# Designing a minibinder for a fungal hypersensitive response-inducing protein

A proline, its ring flanked by an isoleucine and a histidine, marks the loop at the heart of this binding site. The target is a hypersensitive response-inducing protein from leotiomyceta, and the binder is a helical protein of 72 residues.

Target sequence: MKFFMTAVSAAAVASATAVFSVSDFSASCIPHSSQCSYSFGVLQPGTMETTPVQCSKMLTASGTSNLPDVTDGTCENSSRTWTVTRSDAGLVFTVSQQVTPSSFQTGTYTIPADQLAVATQPNAQVESYTGPTSFDLN

Starting binder: QKLKKKLDQVFEILKSFNGSGIKKHYYEIMDENGYDEDDEEDVEKFLKMIKKDYKEEFGDQPIYDLLKKVLQ

All structures and changes in binding here come from prediction, not experiment.

At the outset, binder I22, H25 and Y26 lie against target I30, while binder D53, Y54 and F58 surround the proline, target P31. Binder F17 and N18 meet the neighboring strands, and binder E57 reaches a loop near target V126. Each candidate carries mutations in the binder and is compared with the parent, the best design up to that point.

## Candidate 1: S20E

Binder S20, in the loop after the first helix, only grazes target E76. With glutamate here, predicted binding is essentially unchanged. The new carboxylate sits near that of target E76, but the like charges carry no evident cost. The parent stays.

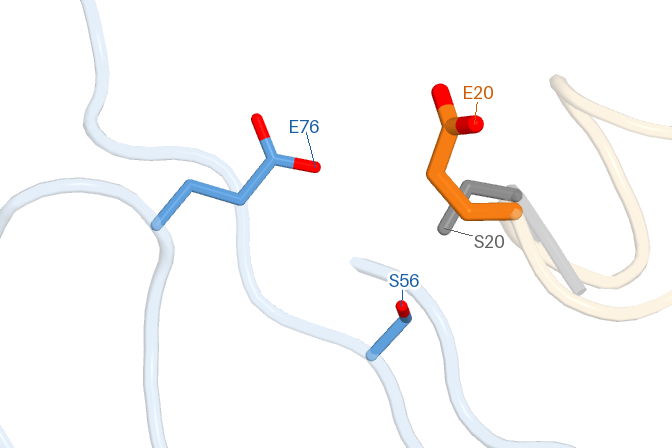
S20E near target S56 and E76, with the old side chain gray, the new one orange and target residues blue. Throughout, dashed lines are the polar contacts of just the one model drawn; only those that persist from model to model count as bonds in the text.

## Candidate 2: N18F, G19A, M49L

Binder N18 hydrogen-bonds to target S28 and S37, G19 brushes target S39, and M49, in the third helix, has no lasting contact. The result is a predicted gain, and this candidate becomes the parent.

Binder F18 gives up the asparagine's hydrogen bonds and lies against target I30 and S37. Binder A19 now makes a backbone hydrogen bond to target S37 and nestles against target K57 and M58. Binder L49 reaches target H32, and binder I29 joins in at target H32 and S33. Burying more nonpolar surface probably helps, though no single mutation can take the credit.

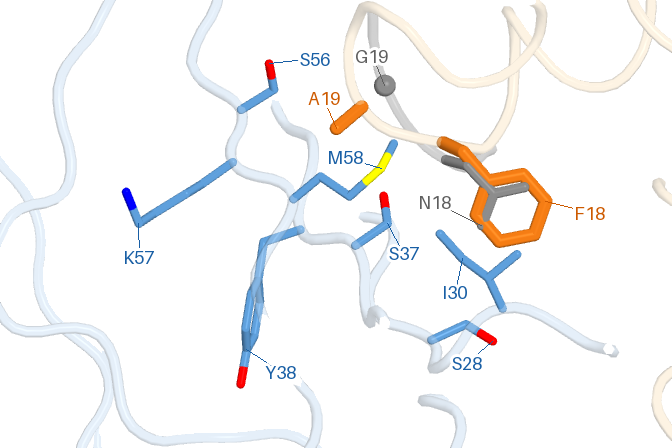
N18F and G19A among target S28, I30, S37, K57 and M58.

## Candidate 3: A19S, I29T, L49V

These mutations alter the residue beside target K57 and M58 (binder A19) and the pair against target H32 (binder I29 and L49). A large predicted loss follows, with no reliable bound structure. Serine and threonine add polarity and valine shortens the reach, so the nonpolar contacts may weaken together.

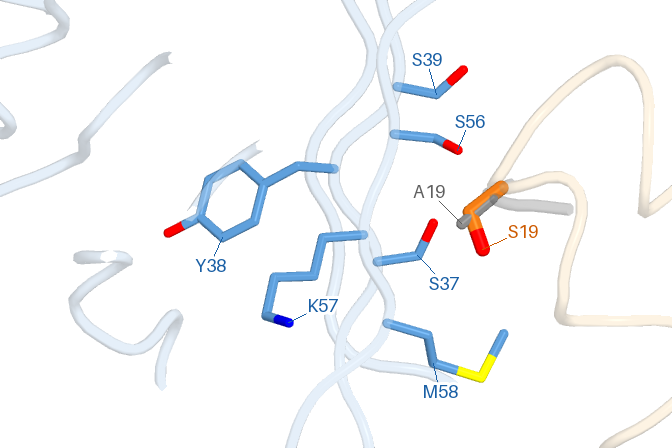
A19S, superimposed on the parent's pose, near target S37, K57 and M58.

## Candidate 4: E57M

Binder E57 lies along target A124, Q125 and V126, hydrogen-bonding to the backbone of the last two. Methionine brings no appreciable predicted change. It cannot make those bonds and instead touches target P31, A119 and V126. In this parent, the new packing may offset the missing bonds. E57 is retained.

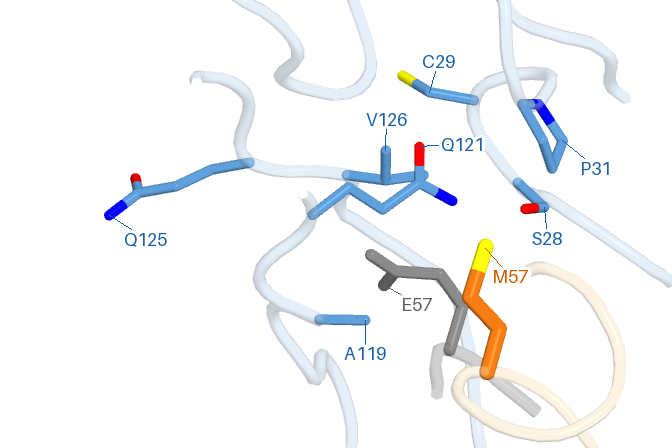
E57M beside target P31, A119 and V126.

## Candidate 5: E57Y

Tyrosine now replaces the same glutamate on the target's A124–V126 stretch. Predicted binding again holds level. The ring contacts target P31, A119, Q121 and V126, and binder E56 reaches target Q121. There seems to be room for bulk here but no reward for it, and the parent is unchanged.

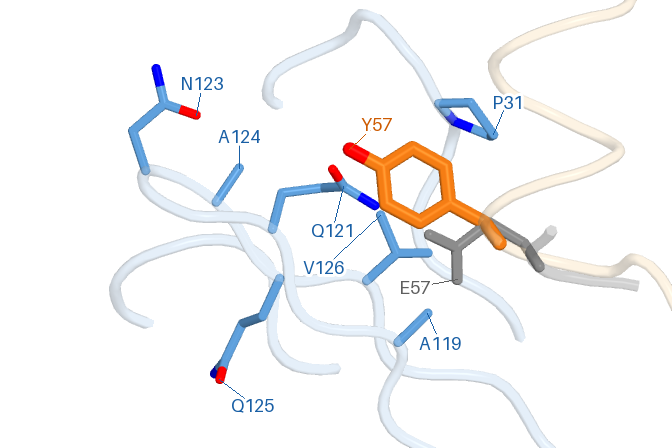
E57Y among target P31, A119, Q121 and V126.

## Candidate 6: L3S

Binder L3, near the start of the first helix, makes no steady contact with the target. Serine yields a predicted gain and is carried forward. It does not touch the target either, and binder F58 loses its contact with target S128, so the interface offers no explanation.

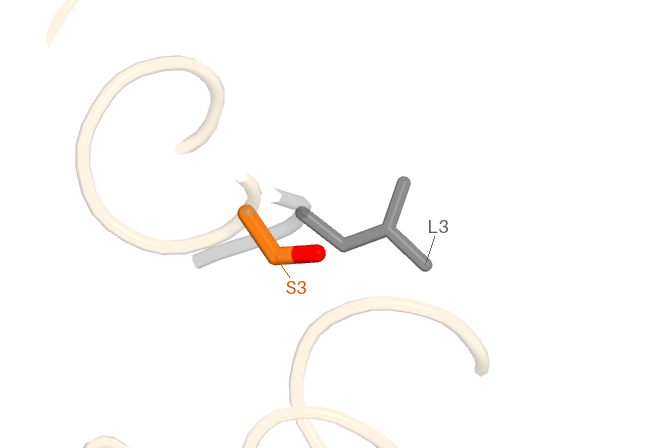
L3S, with no target residue close enough to show.

## Candidate 7: F18Q, E57M, Q61E

Binder F18 covers target I30 and S37, E57 bonds to the backbone of target V126, and Q61 skims target T130. The combination gives a large predicted loss and no trustworthy pose. Removing an aromatic contact and a backbone hydrogen bond at once may be too much, though the added charge could also contribute.

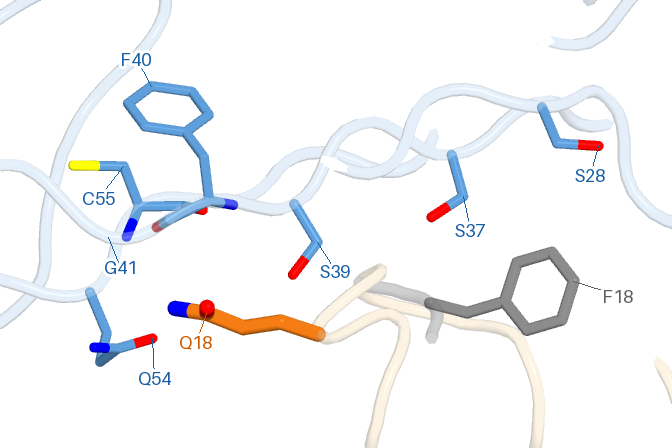
F18Q, superimposed on the parent's pose, near target S28, S37 and S39.

## Candidate 8: F18N, E56K, E57F

Binder F18 on target I30 reverts to asparagine, E56 beside target Q121 reverses its charge, and E57 on target V126 becomes aromatic. The predicted loss is large, and the binder finds no convincing placement. Asparagine was compatible with a bound pose in the starting design, so the fault may lie in the combination.

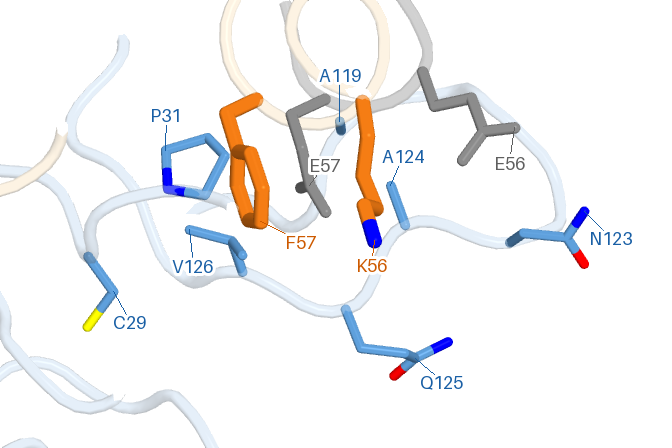
E57F and E56K, superimposed on the parent's pose, near target P31, N123 and V126.

## Candidate 9: F17I, E57Q, F58L

Binder F17 makes a backbone hydrogen bond to target S26, E57 meets target A119 and V126, and F58 rests on target P31. This set also produces a large predicted loss, with no dependable complex. Aromatic rings pack well against proline, and leucine may be a poor substitute, but the mutations cannot be judged separately.

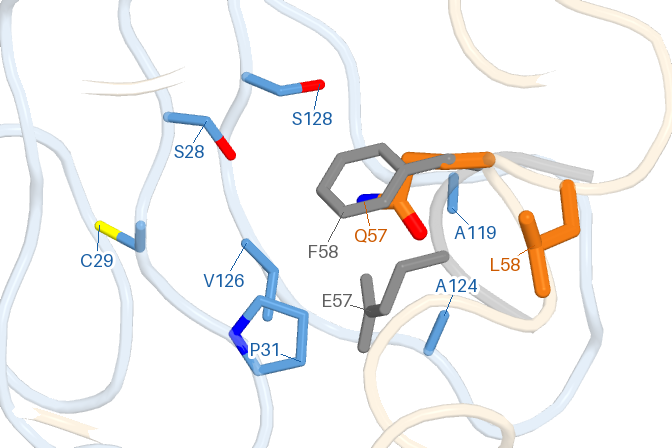
E57Q and F58L, superimposed on the parent's pose, near target S28, P31 and V126.

## Candidate 10: S20E, E56I, D65K

In this parent, binder S20 makes a backbone hydrogen bond to target S56, and E56 touches target Q121. Binder D65, in the fourth helix, is off the interface. Together the mutations bring a predicted gain, making this the new parent.

Binder E20 keeps the backbone bond despite the nearby charge of target E76. Binder I56 settles against target N123, and K65 makes no lasting contact. Since S20E alone was neutral in an earlier parent, the isoleucine's packing or the charge reversal at binder position 65 seems the likelier cause.

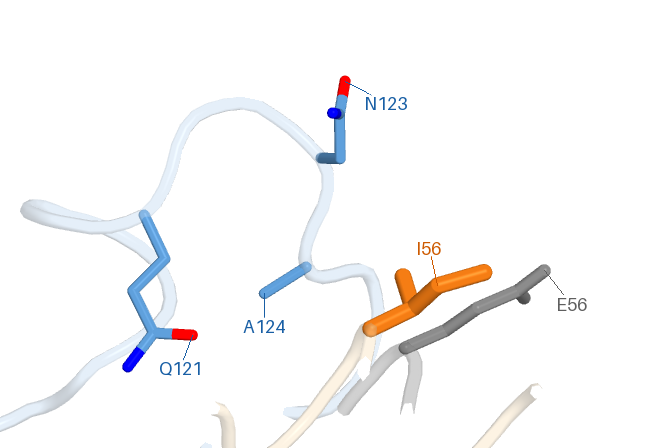
E56I beside target Q121, N123 and A124.

## Candidate 11: F11L, K45E, E57M

Neither binder F11, in the first helix, nor K45, in the third, has a steady target contact, while E57 bonds to the backbone of target Q125 and V126. There is no clear predicted gain or loss, so the parent stands.

Binder M57 touches target P31 and V126. Binder I29 and D53 stop packing against target H32, while D53 picks up target P31 and F18 picks up target S28. These exchanges may roughly cancel.

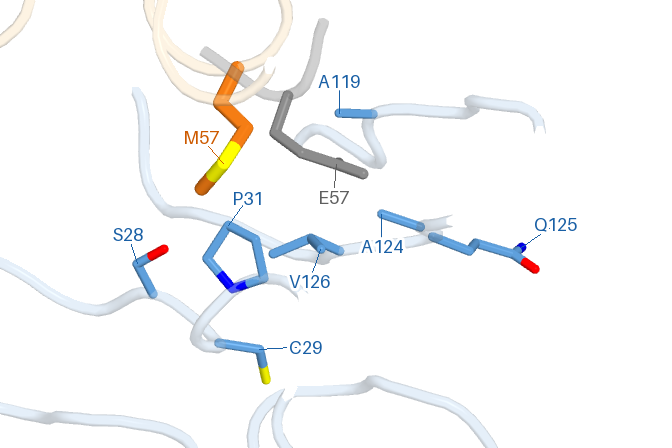
E57M near target P31, Q125 and V126.

## Candidate 12: A19K, H25D, E57F

Binder A19 fits against target S56, K57 and M58. Binder H25 hydrogen-bonds to target S33 and packs against target Q35 and M58, and E57 holds the target's A124–V126 stretch. The outcome is a large predicted loss without a credible pose. Lysine may crowd the alanine's niche and repel target K57, while aspartate may be too short to replace the histidine.

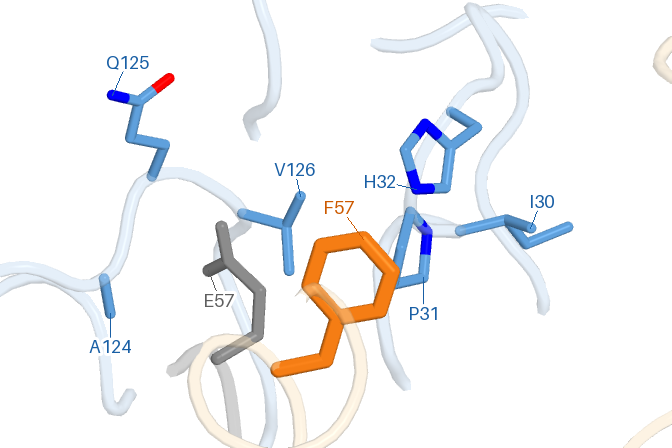
E57F, superimposed on the parent's pose, near target P31, Q125 and V126.

## Candidate 13: F18Y, G21N, Q61V

Binder F18 lies on target I30 and S37. Binder G21 only grazes target M58, and Q61 lightly touches target Q121 and S128–T130. A large predicted loss results, and the binder's position becomes uncertain. The tyrosine hydroxyl may be hard to accommodate, or the loop may need glycine's flexibility.

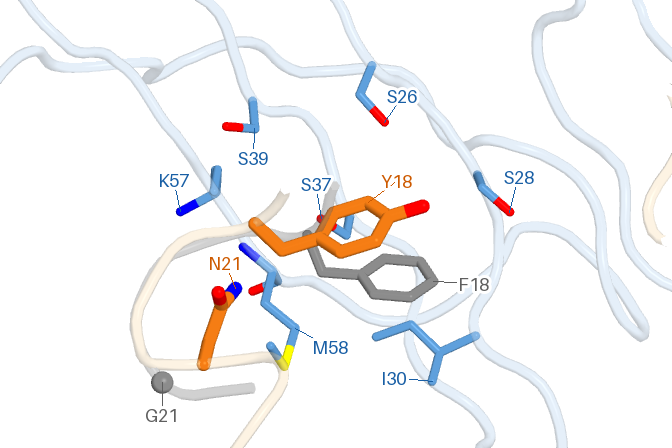
F18Y and G21N, superimposed on the parent's pose, near target I30, S37 and M58.

## Candidate 14: F17H, E20Q, D53H

Binder F17 and E20 make backbone hydrogen bonds to target S26 and S56, respectively, and D53 hydrogen-bonds to target H32. The candidate suffers a large predicted loss, leaving no reliable complex. Backbone bonds can survive a change of side chain, so suspicion falls partly on losing the aspartate, a natural partner for histidine.

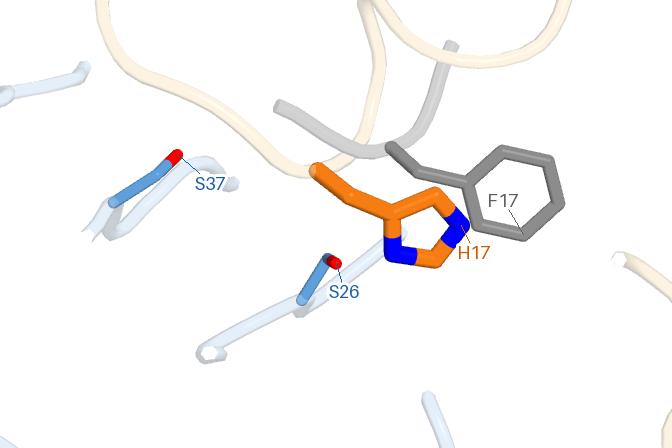
F17H, superimposed on the parent's pose, near target S26 and S37.

## Candidate 15: E57M

Methionine is tried alone in the current parent, where binder E57 bonds to the backbone of target Q125 and V126. This time it causes a large predicted loss.

Binder M57 contacts target P31, A119 and V126, as in candidate 4, but binder I56 loses target N123. The glutamate may help hold its neighbor in place. However, candidate 11 tolerated methionine in this same parent, so the effect evidently depends on the rest of the sequence.

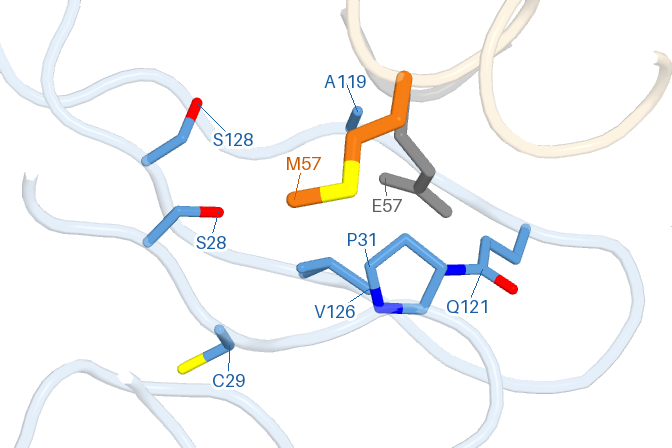
E57M among target P31, A119, Q121 and V126.

## Candidate 16: F17K, A19G, E57F

Binder F17 bonds through the backbone to target S26, A19 sits against target S56–M58, and E57 lines target A124–V126. The predicted loss is large, although a bound pose remains.

Binder K17 keeps the backbone bond, and F57 spreads over target P31 and the loop around V126 without hydrogen-bonding to it. Binder G19 hardly meets the target, E20 loses its bond to target S56, and I22 leaves target M58. The alanine's methyl group may help seat this part of the binder, though its effect is not isolated.

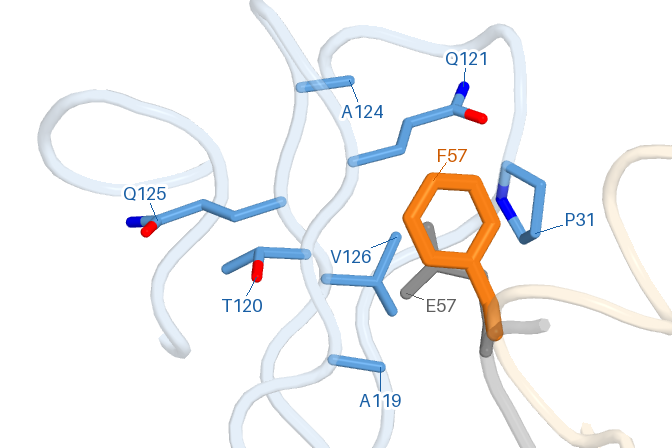
E57F among target P31, A119, Q121, Q125 and V126.

## Candidate 17: F18R, D53H, E57F

Here the mutations replace binder F18 on target I30, D53 on target H32 and E57 on target Q125 and V126. They bring a large predicted loss and no believable pose. Arginine puts a charge by a nonpolar surface, and the other mutations remove hydrogen-bonding carboxylates. Any of these could be responsible.

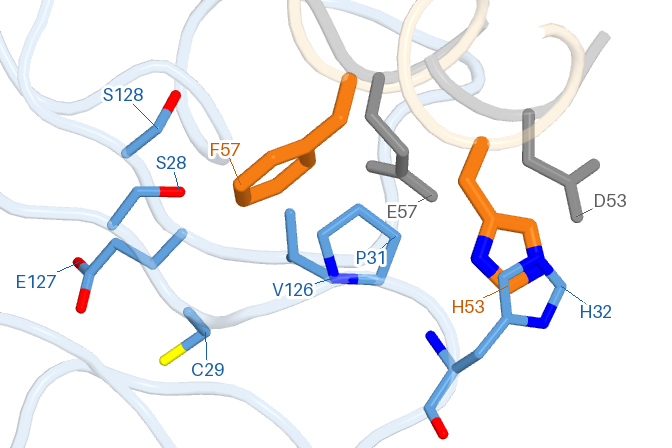
E57F and D53H, superimposed on the parent's pose, near target P31, H32 and V126.

## Candidate 18: K45E

Binder K45 has no steady contact with the target. Reversing its charge gives a predicted loss, so lysine stays. The glutamate makes no contact either, leaving the result unexplained. Candidate 11 contained both K45E and E57M with no net change, although each alone is unfavorable in this parent. The predicted effects do not simply add.

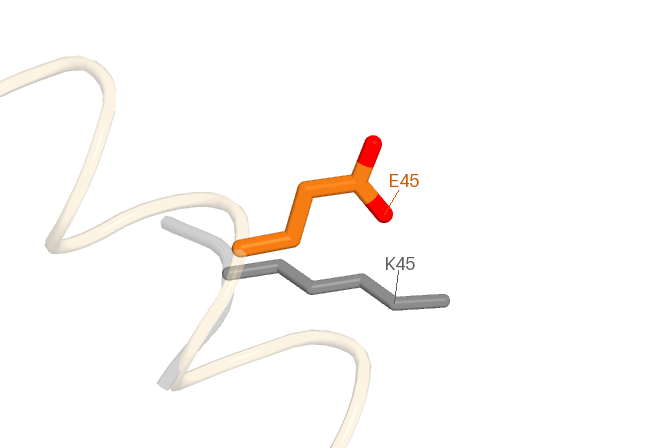
K45E, with no target residue close enough to show.

## The final design

Candidate 10 is the best overall, with a large predicted gain over the start and a confidently modelled interface. It carries L3S, N18F, G19A, S20E, M49L, E56I and D65K.

Final binder: QKSKKKLDQVFEILKSFFAEGIKKHYYEIMDENGYDEDDEEDVEKFLKLIKKDYKIEFGDQPIYKLLKKVLQ

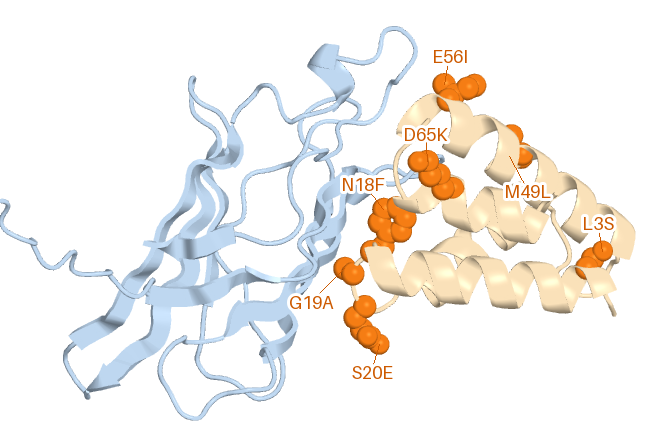
The final complex, with the target pale blue, the binder pale orange and side chains that differ from the start as orange spheres.

## What this target wants from a binder

The predictions favor nonpolar and aromatic cover for the target's proline loop. Binder F18, I22 and Y26 lie on target I30, binder Y54 and F58 on target P31, and binder I29 and L49 on target H32. Binder H25 and D53 add hydrogen bonds to target S33 and H32.

Along the target's strands, the favored binder loop has alanine at position 19, with backbone hydrogen bonds from positions 17, 19 and 20. At the other edge, the predictions favor binder I56 against target N123, alongside E57 bonding to the target backbone. Off the interface, binder S3 and K45 are preferred for reasons the contacts do not reveal.

The predictions discourage trading binder E57 for a hydrophobic residue, which never produces a gain. They also disfavor combinations that put polar groups at binder position 18, replace A19, or disturb the residues around target P31 and H32, although those losses belong to sets of mutations and cannot be assigned to any one.